Designing a minibinder against a nucleoside deaminase

The starting design was a 73-residue minibinder with four helices and one strand, set against a nucleoside deaminase from Gammaproteobacteria. Every structure and binding effect described here was predicted by computation rather than measured.

Target sequence: PARRPFGAVLVRNDEIVAESVNTFHLSGDPTAHAELNAVRDLAARLGSAVLRECVIYASGQPCPMCLSALYLTGVREVFFANSN

Starting binder sequence: MLKRVVDKLASILSKEDPESGEEFREIVEKYGLSTIKRDKAEVVYEALAELFESGGDEDASDFYEEISRRLSQ

In silico complex, binder last:
Amino acid sequence: PARRPFGAVLVRNDEIVAESVNTFHLSGDPTAHAELNAVRDLAARLGSAVLRECVIYASGQPCPMCLSALYLTGVREVFFANSN
Amino acid sequence: MLKRVVDKLASILSKEDPESGEEFREIVEKYGLSTIKRDKAEVVYEALAELFESGGDEDASDFYEEISRRLSQ
Repeated sequence: PARRPFGAVLVRNDEIVAESVNTFHLSGDPTAHAELNAVRDLAARLGSAVLRECVIYASGQPCPMCLSALYLTGVREVFFANSN
Repeated sequence: MLKRVVDKLASILSKEDPESGEEFREIVEKYGLSTIKRDKAEVVYEALAELFESGGDEDASDFYEEISRRLSQ
């Protein structure tokens, strides 16, 4: 019953460097989308400049909020599964 | 690299809901992955900037306009 999971992975230099799922169910934060979680996690661990070397793969099409964050931080390319 | 990413995403989803992981694999197998084309993303951000401007939130409007500008660069 519940929650439809979404996932995202960040890749840098052919290595997966972050992975996340949506976590609204844990934090109560409706903006805790998988893509945003991954970006925030990587920036916290390795600094935000690393994101300019990354591409991201998402299990569904990013919403406008997440896409904005990806472009603002310089993520090079966005791939996703077409859920429709 | 693609196989590793698909396996990782499927694994992440399956840990939360096995049916979702299975569905993800089927979608990728049947349709592959898509990417966001630059010109389509630009249009979306212009629309968001207009939306927030009409609602009186000039800070949000300016934010999305800047993103659109960077995409057209």

The binder's first helix lay across the target's sheet and an adjoining loop, presenting Val5, Leu9, Ile12 and Leu13, while its Lys8 and Glu16 formed salt bridges with target Glu19 and Arg3. Phe24, on the second helix, rested against target Ser59 and Ala81. The binder's strand ran alongside target Val78 to Phe80, and its last two helices met the target helix bearing Leu67 and Tyr71.

1. With isoleucine in place of Ala47, predicted binding was essentially unchanged. This third-helix position had no lasting target contact with either side chain. Elsewhere, binder Arg38 gained contacts while binder Tyr45 and Phe63 left target Ser68. The starting design remained the current lead.

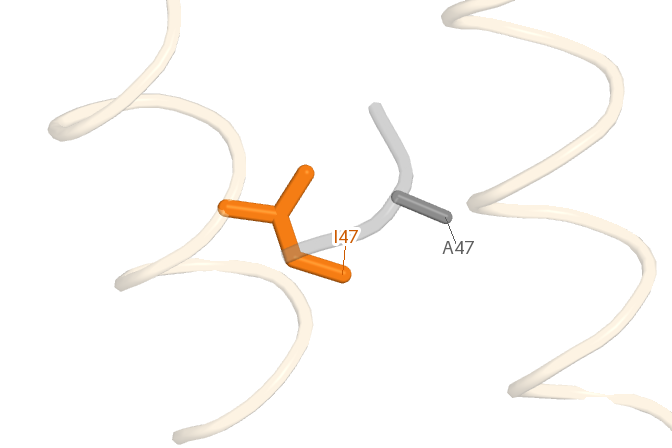
Isoleucine (orange) in place of Ala47 (gray), with the old binder overlaid on the new pose and no target residue (blue in close-ups) near enough to draw. These views use one predicted model apiece and draw its polar contacts as dashes; the text goes by what most predictions agree on, which may be fewer bonds.

2. Tyrosine in place of Leu9, with alanine in place of Phe24, greatly diminished predicted affinity. Leu9 had nestled against target Gly7, Ala8, Val9 and Tyr57, and Phe24 against target Ser59 and Ala81. The variant could not be placed reliably on the target and was dropped. Crowding at one site or a cavity at the other could have been responsible.

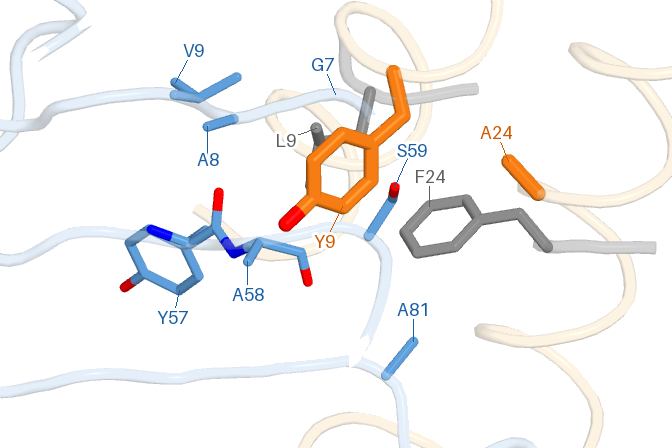
Tyrosine in place of Leu9 and alanine in place of Phe24, with target Gly7, Val9, Tyr57, Ser59 and Ala81.

3. Valine in place of Ile12 and tryptophan in place of Phe24 made a worse binder in the prediction. Valine still touched target Glu19 and Val21, and tryptophan added a hydrogen bond to the backbone of target Ser59. However, binder Arg4, Val5 and Ile27 each lost a contact, perhaps because the pair shifted how the helices sat. Neither substitution was kept.

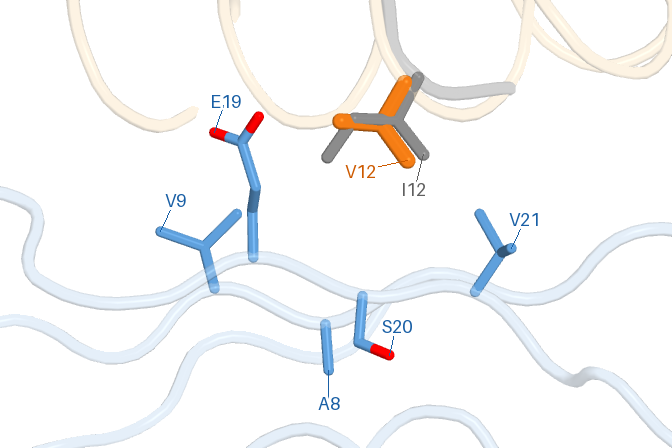
Valine in place of Ile12, with target Val9, Glu19 and Val21.

4. With threonine in place of Ile27 and methionine in place of Ser34, computed affinity roughly matched the current lead, which was retained. Position 27 traded target Ala81 for Asn82. Methionine also reached that asparagine and preserved the strand's backbone hydrogen bond to target Phe80, a bond that requires no particular side chain.

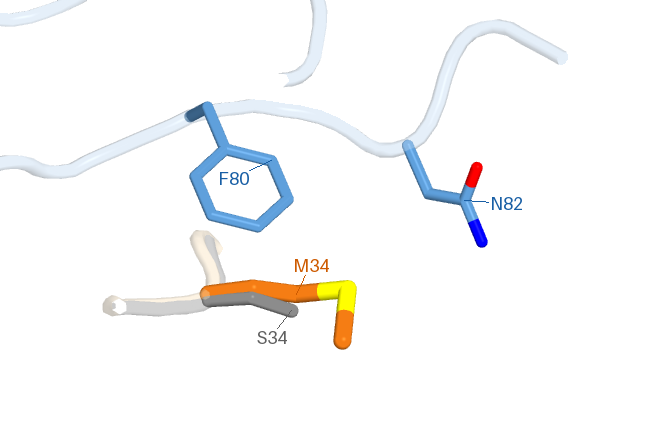
Methionine in place of Ser34, with target Phe80 and Asn82.

5. Modelled binding with methionine in place of Arg38 was stronger. The arginine, in the loop after the binder's strand, had found no stable partner on the target. Methionine settled among target Leu67, Leu70, Tyr71, Val75 and Val78, and its backbone bonded to that of target Arg76. This largely hydrophobic pocket probably suited a flexible, uncharged side chain better than a charged one. The variant became the current lead.

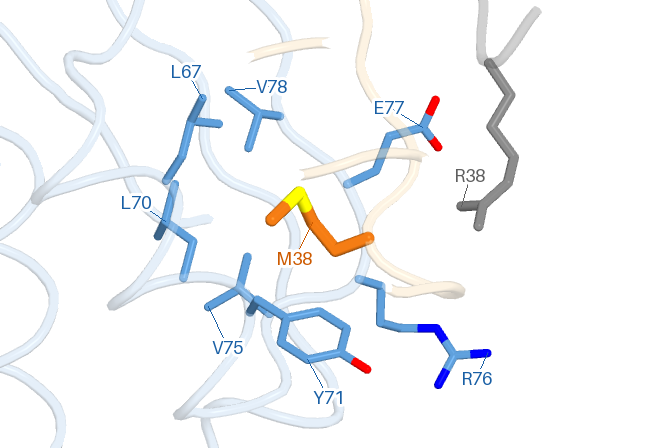
Methionine in place of Arg38, with the old binder overlaid on the new pose beside target Leu67, Leu70, Tyr71, Val75 and Val78.

6. The predicted effect of alanine in place of Val5 was neutral. The shorter side chain lost target Ile16 but held target Tyr57, and new contacts from binder Met1, Lys8 and Leu9 may have compensated. Val5 stayed.

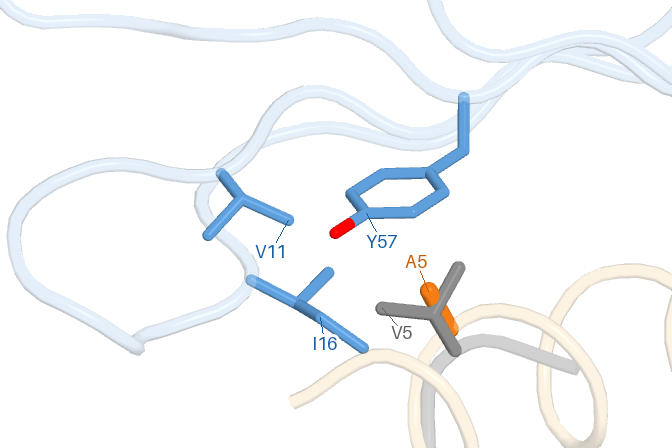
Alanine in place of Val5, with target Val11, Ile16 and Tyr57.

7. With isoleucine in place of both Leu33 and Leu51, predicted binding improved. On the strand, position 33 gave up target Tyr57 but kept Phe79 to Ala81. On the third helix, position 51 went from touching only target Pro64 to meeting Gln61, Cys63 and Leu67 as well. Isoleucine branches nearer the backbone and may have fitted that surface more closely, although neither substitution was tested alone. Both entered the current lead.

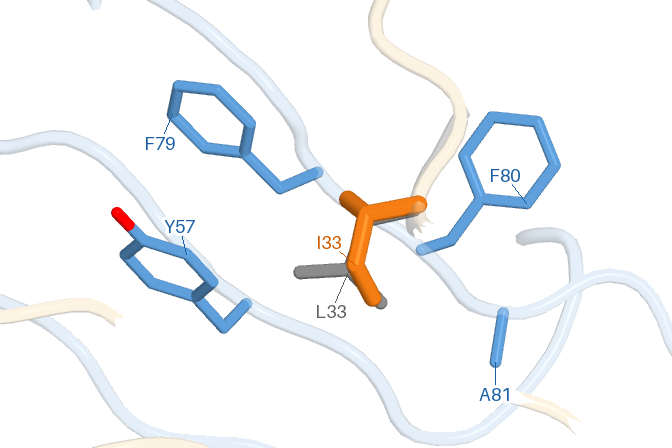
Isoleucine in place of Leu33, with target Tyr57, Phe79, Phe80 and Ala81.

8. Leucine in place of both Ile12 and Ile33 seemed to leave computed affinity intact. Position 12 lost target Glu19 while keeping Val21, and position 33 recovered target Tyr57. These exchanges between similar side chains were either minor or offsetting, and neither was adopted.

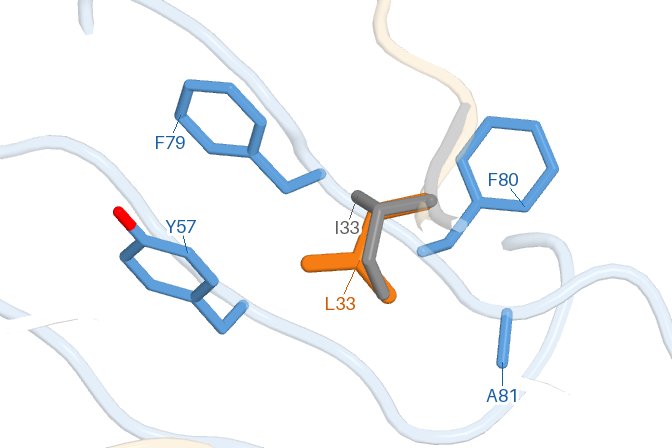
Leucine in place of Ile33, with target Tyr57 and Phe79 to Ala81.

9. Predicted binding with methionine in place of Ile12 was about the same. The longer chain added target Val9 and Ser20 to Glu19 and Val21, while binder Val5 lost target Ile16. Touching more of the sheet brought no evident benefit, and Ile12 stayed.

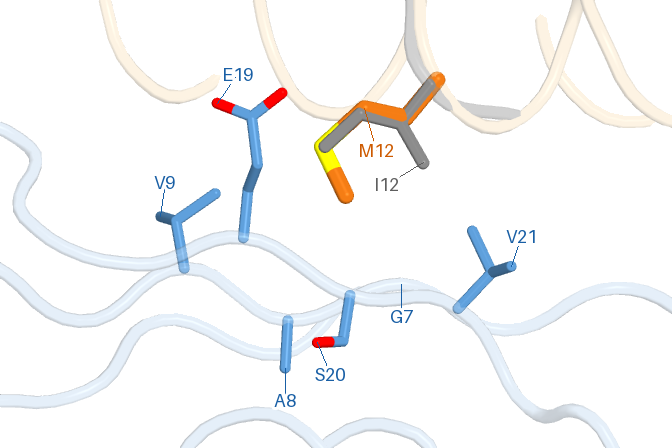
Methionine in place of Ile12, with target Val9, Glu19, Ser20 and Val21.

10. With leucine in place of Ile51 and isoleucine in place of Asp59, computed affinity decreased relative to the current lead. Leucine kept target Gln61 and Pro64 but lost Cys63 and Leu67. Position 59, on the fourth helix, made no lasting target contact in either form. A looser fit at 51 was plausible, but an effect of 59 on the binder's own fold could not be excluded. The pair was discarded.

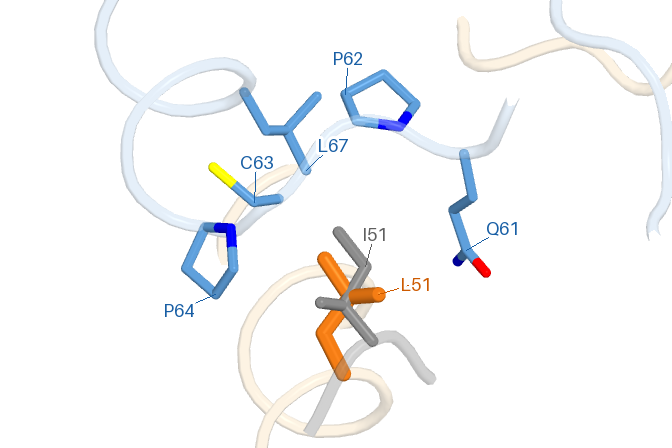
Leucine in place of Ile51, with target Gln61, Cys63, Pro64 and Leu67.

11. Modelled binding with arginine in place of Glu16 was much the same. Reversing the charge removed the salt bridge to target Arg3, but arginine formed hydrogen bonds with target His25 and the backbone of target Asn22. One set of polar contacts apparently stood in for another, and the current lead kept Glu16.

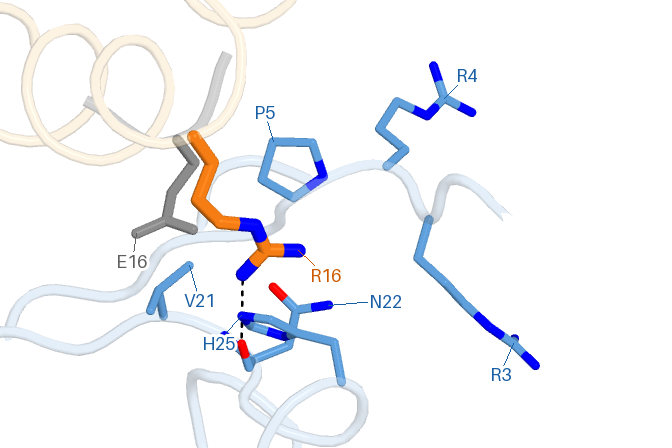
Arginine in place of Glu16, with target Arg3, Pro5, Asn22 and His25.

12. The computed effect of valine in place of Ser34 and threonine in place of Val43 was neutral. Valine maintained the backbone pairing with target Phe80 and reached target Asn82. Position 43, previously unengaged, gained a backbone hydrogen bond to target Tyr71. Losses at binder Met1 and Val5 may have balanced these gains, and the variant was set aside.

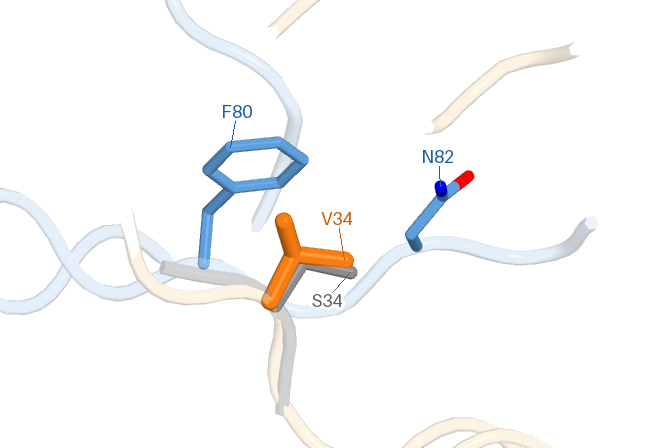
Valine in place of Ser34, with target Phe80 and Asn82.

13. With serine in place of Tyr31 and phenylalanine in place of Val44, predicted binding improved. Tyr31, ending the second helix, had only grazed target Asn82, which now formed hydrogen bonds with binder Ser31, Gly32 and Ser34. On the third helix, phenylalanine added target Ser68 to valine's contacts with Leu67 and Tyr71. The small serine may have let the backbone approach, and the ring may have covered the target helix more fully, but their contributions were not separated. This variant became the current lead.

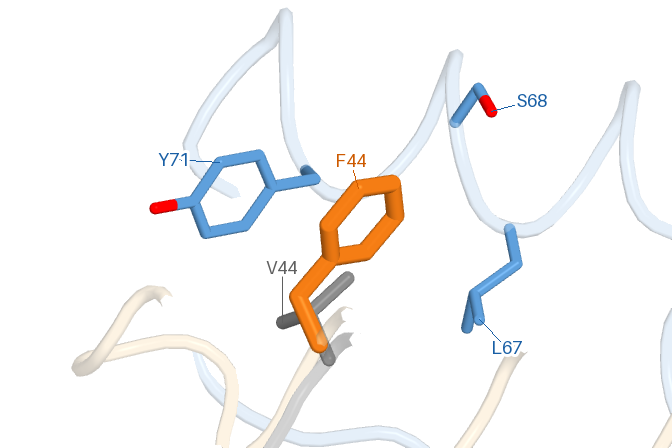
Phenylalanine in place of Val44, with target Leu67, Ser68 and Tyr71.

14. Leucine in place of Ile33, with aspartate in place of Ser34, appeared to leave predicted affinity intact. Leucine added target Tyr57 and Ala81, and aspartate reproduced serine's bonds to target Phe80 and Asn82. Binder Ser31 and Gly32 each lost a bond to that asparagine, possibly cancelling any gain. The current lead stood.

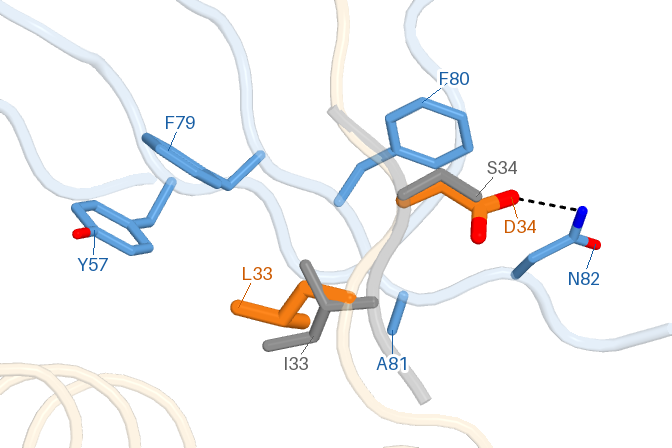
Leucine in place of Ile33 and aspartate in place of Ser34, with target Tyr57 and Phe79 to Asn82.

15. Methionine in place of Val5 and tyrosine in place of Leu13 made a far worse binder in the prediction. Methionine exchanged target Val9 for Val11 and Ile16, while tyrosine left target Phe6 and hydrogen-bonded to target Ser59. Binder Glu16 lost its salt bridge, and binder Ile12 lost target Glu19. Together, the larger side chains may have displaced the first helix, and both were dropped.

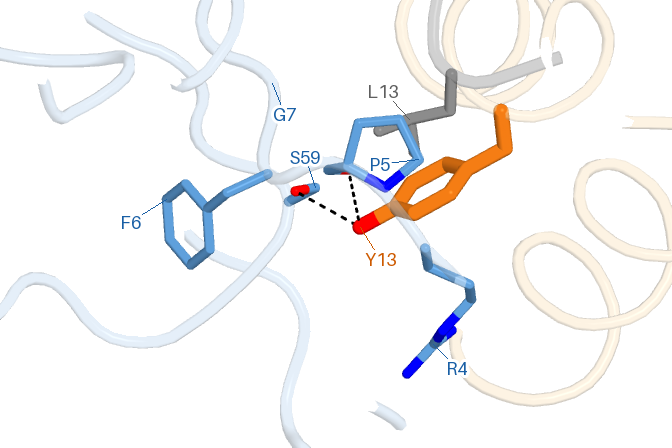
Tyrosine in place of Leu13, with target Arg4, Pro5, Phe6 and Ser59.

16. With tyrosine in place of Met1 and tryptophan in place of Ile12, computed affinity fell far below that of the current lead. Tyrosine lost methionine's hold on target Val11 and Asp14, and tryptophan kept target Glu19 but lost Val21. The salt bridge from binder Glu16 again disappeared. Rigid rings probably fitted poorly at one or both sites, and neither was kept.

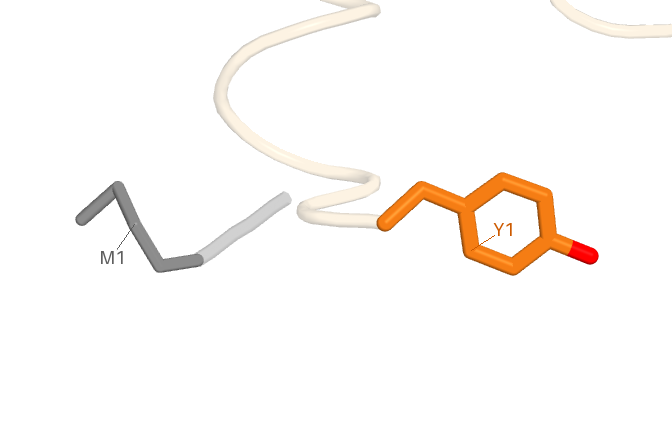
Tyrosine in place of Met1, with the old binder overlaid on the new pose and no target residue near enough to draw.

17. Predicted binding with tryptophan in place of Glu16 and glycine in place of Ala47 was weaker. Tryptophan lay against target Pro5 and His25 but gave up target Val21 and the salt bridge to Arg3, without the hydrogen bonds that arginine had supplied. Position 47 only brushed target Leu67 either way, although glycine can destabilize a helix. Either substitution could have contributed, and the pair was rejected.

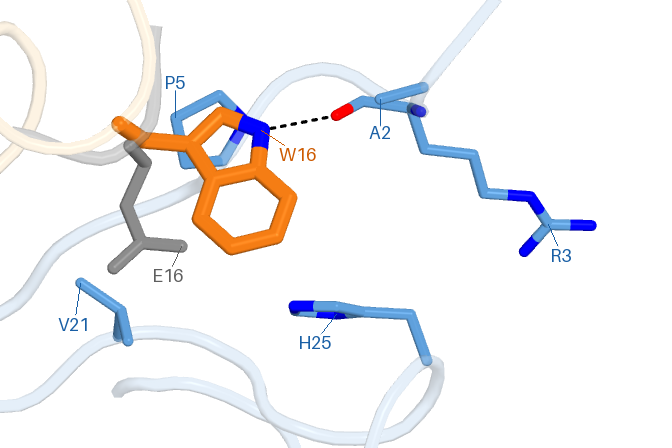
Tryptophan in place of Glu16, with target Arg3, Pro5, Val21 and His25.

The best design overall was variant 13, predicted to bind far better than the start. It carried serine in place of Tyr31, isoleucine in place of Leu33 and Leu51, methionine in place of Arg38, and phenylalanine in place of Val44.

Final binder sequence: MLKRVVDKLASILSKEDPESGEEFREIVEKSGISTIKMDKAEVFYEALAEIFESGGDEDASDFYEEISRRLSQ

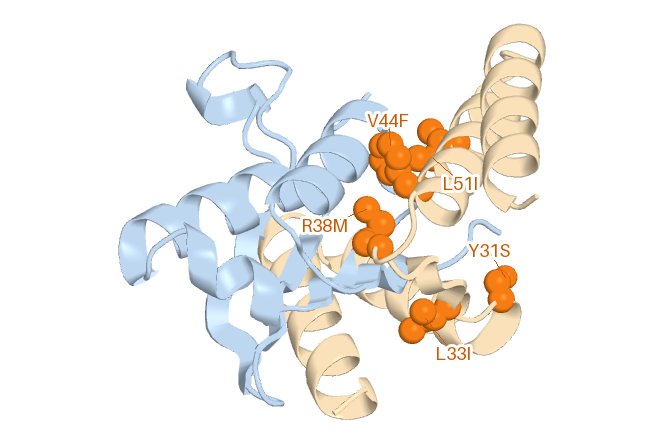
The final complex, with the target pale blue, the binder pale orange and side chains that differ from the start as orange spheres.

The predictions favored hydrophobic coverage around target Pro64, Leu67 and Tyr71. The clearest case was methionine at binder position 38, the only substitution to help on its own. Phenylalanine at 44 and isoleucine at 51 covered the same target helix, though each arrived with a partner substitution. Along target Arg76 to Asn82, the favored designs relied on backbone hydrogen bonds, with a small serine at binder position 31, isoleucine or leucine at 33, and considerable freedom at 34.

On the target's sheet and adjoining loop, the predictions favored keeping aliphatic side chains of modest size at binder positions 5, 9, 12 and 13, phenylalanine at 24, and a residue able to make polar contacts at 16. They argued against introducing bulky aromatics in or beside the first helix: every variant that did so had weaker predicted binding, although each also carried a second substitution.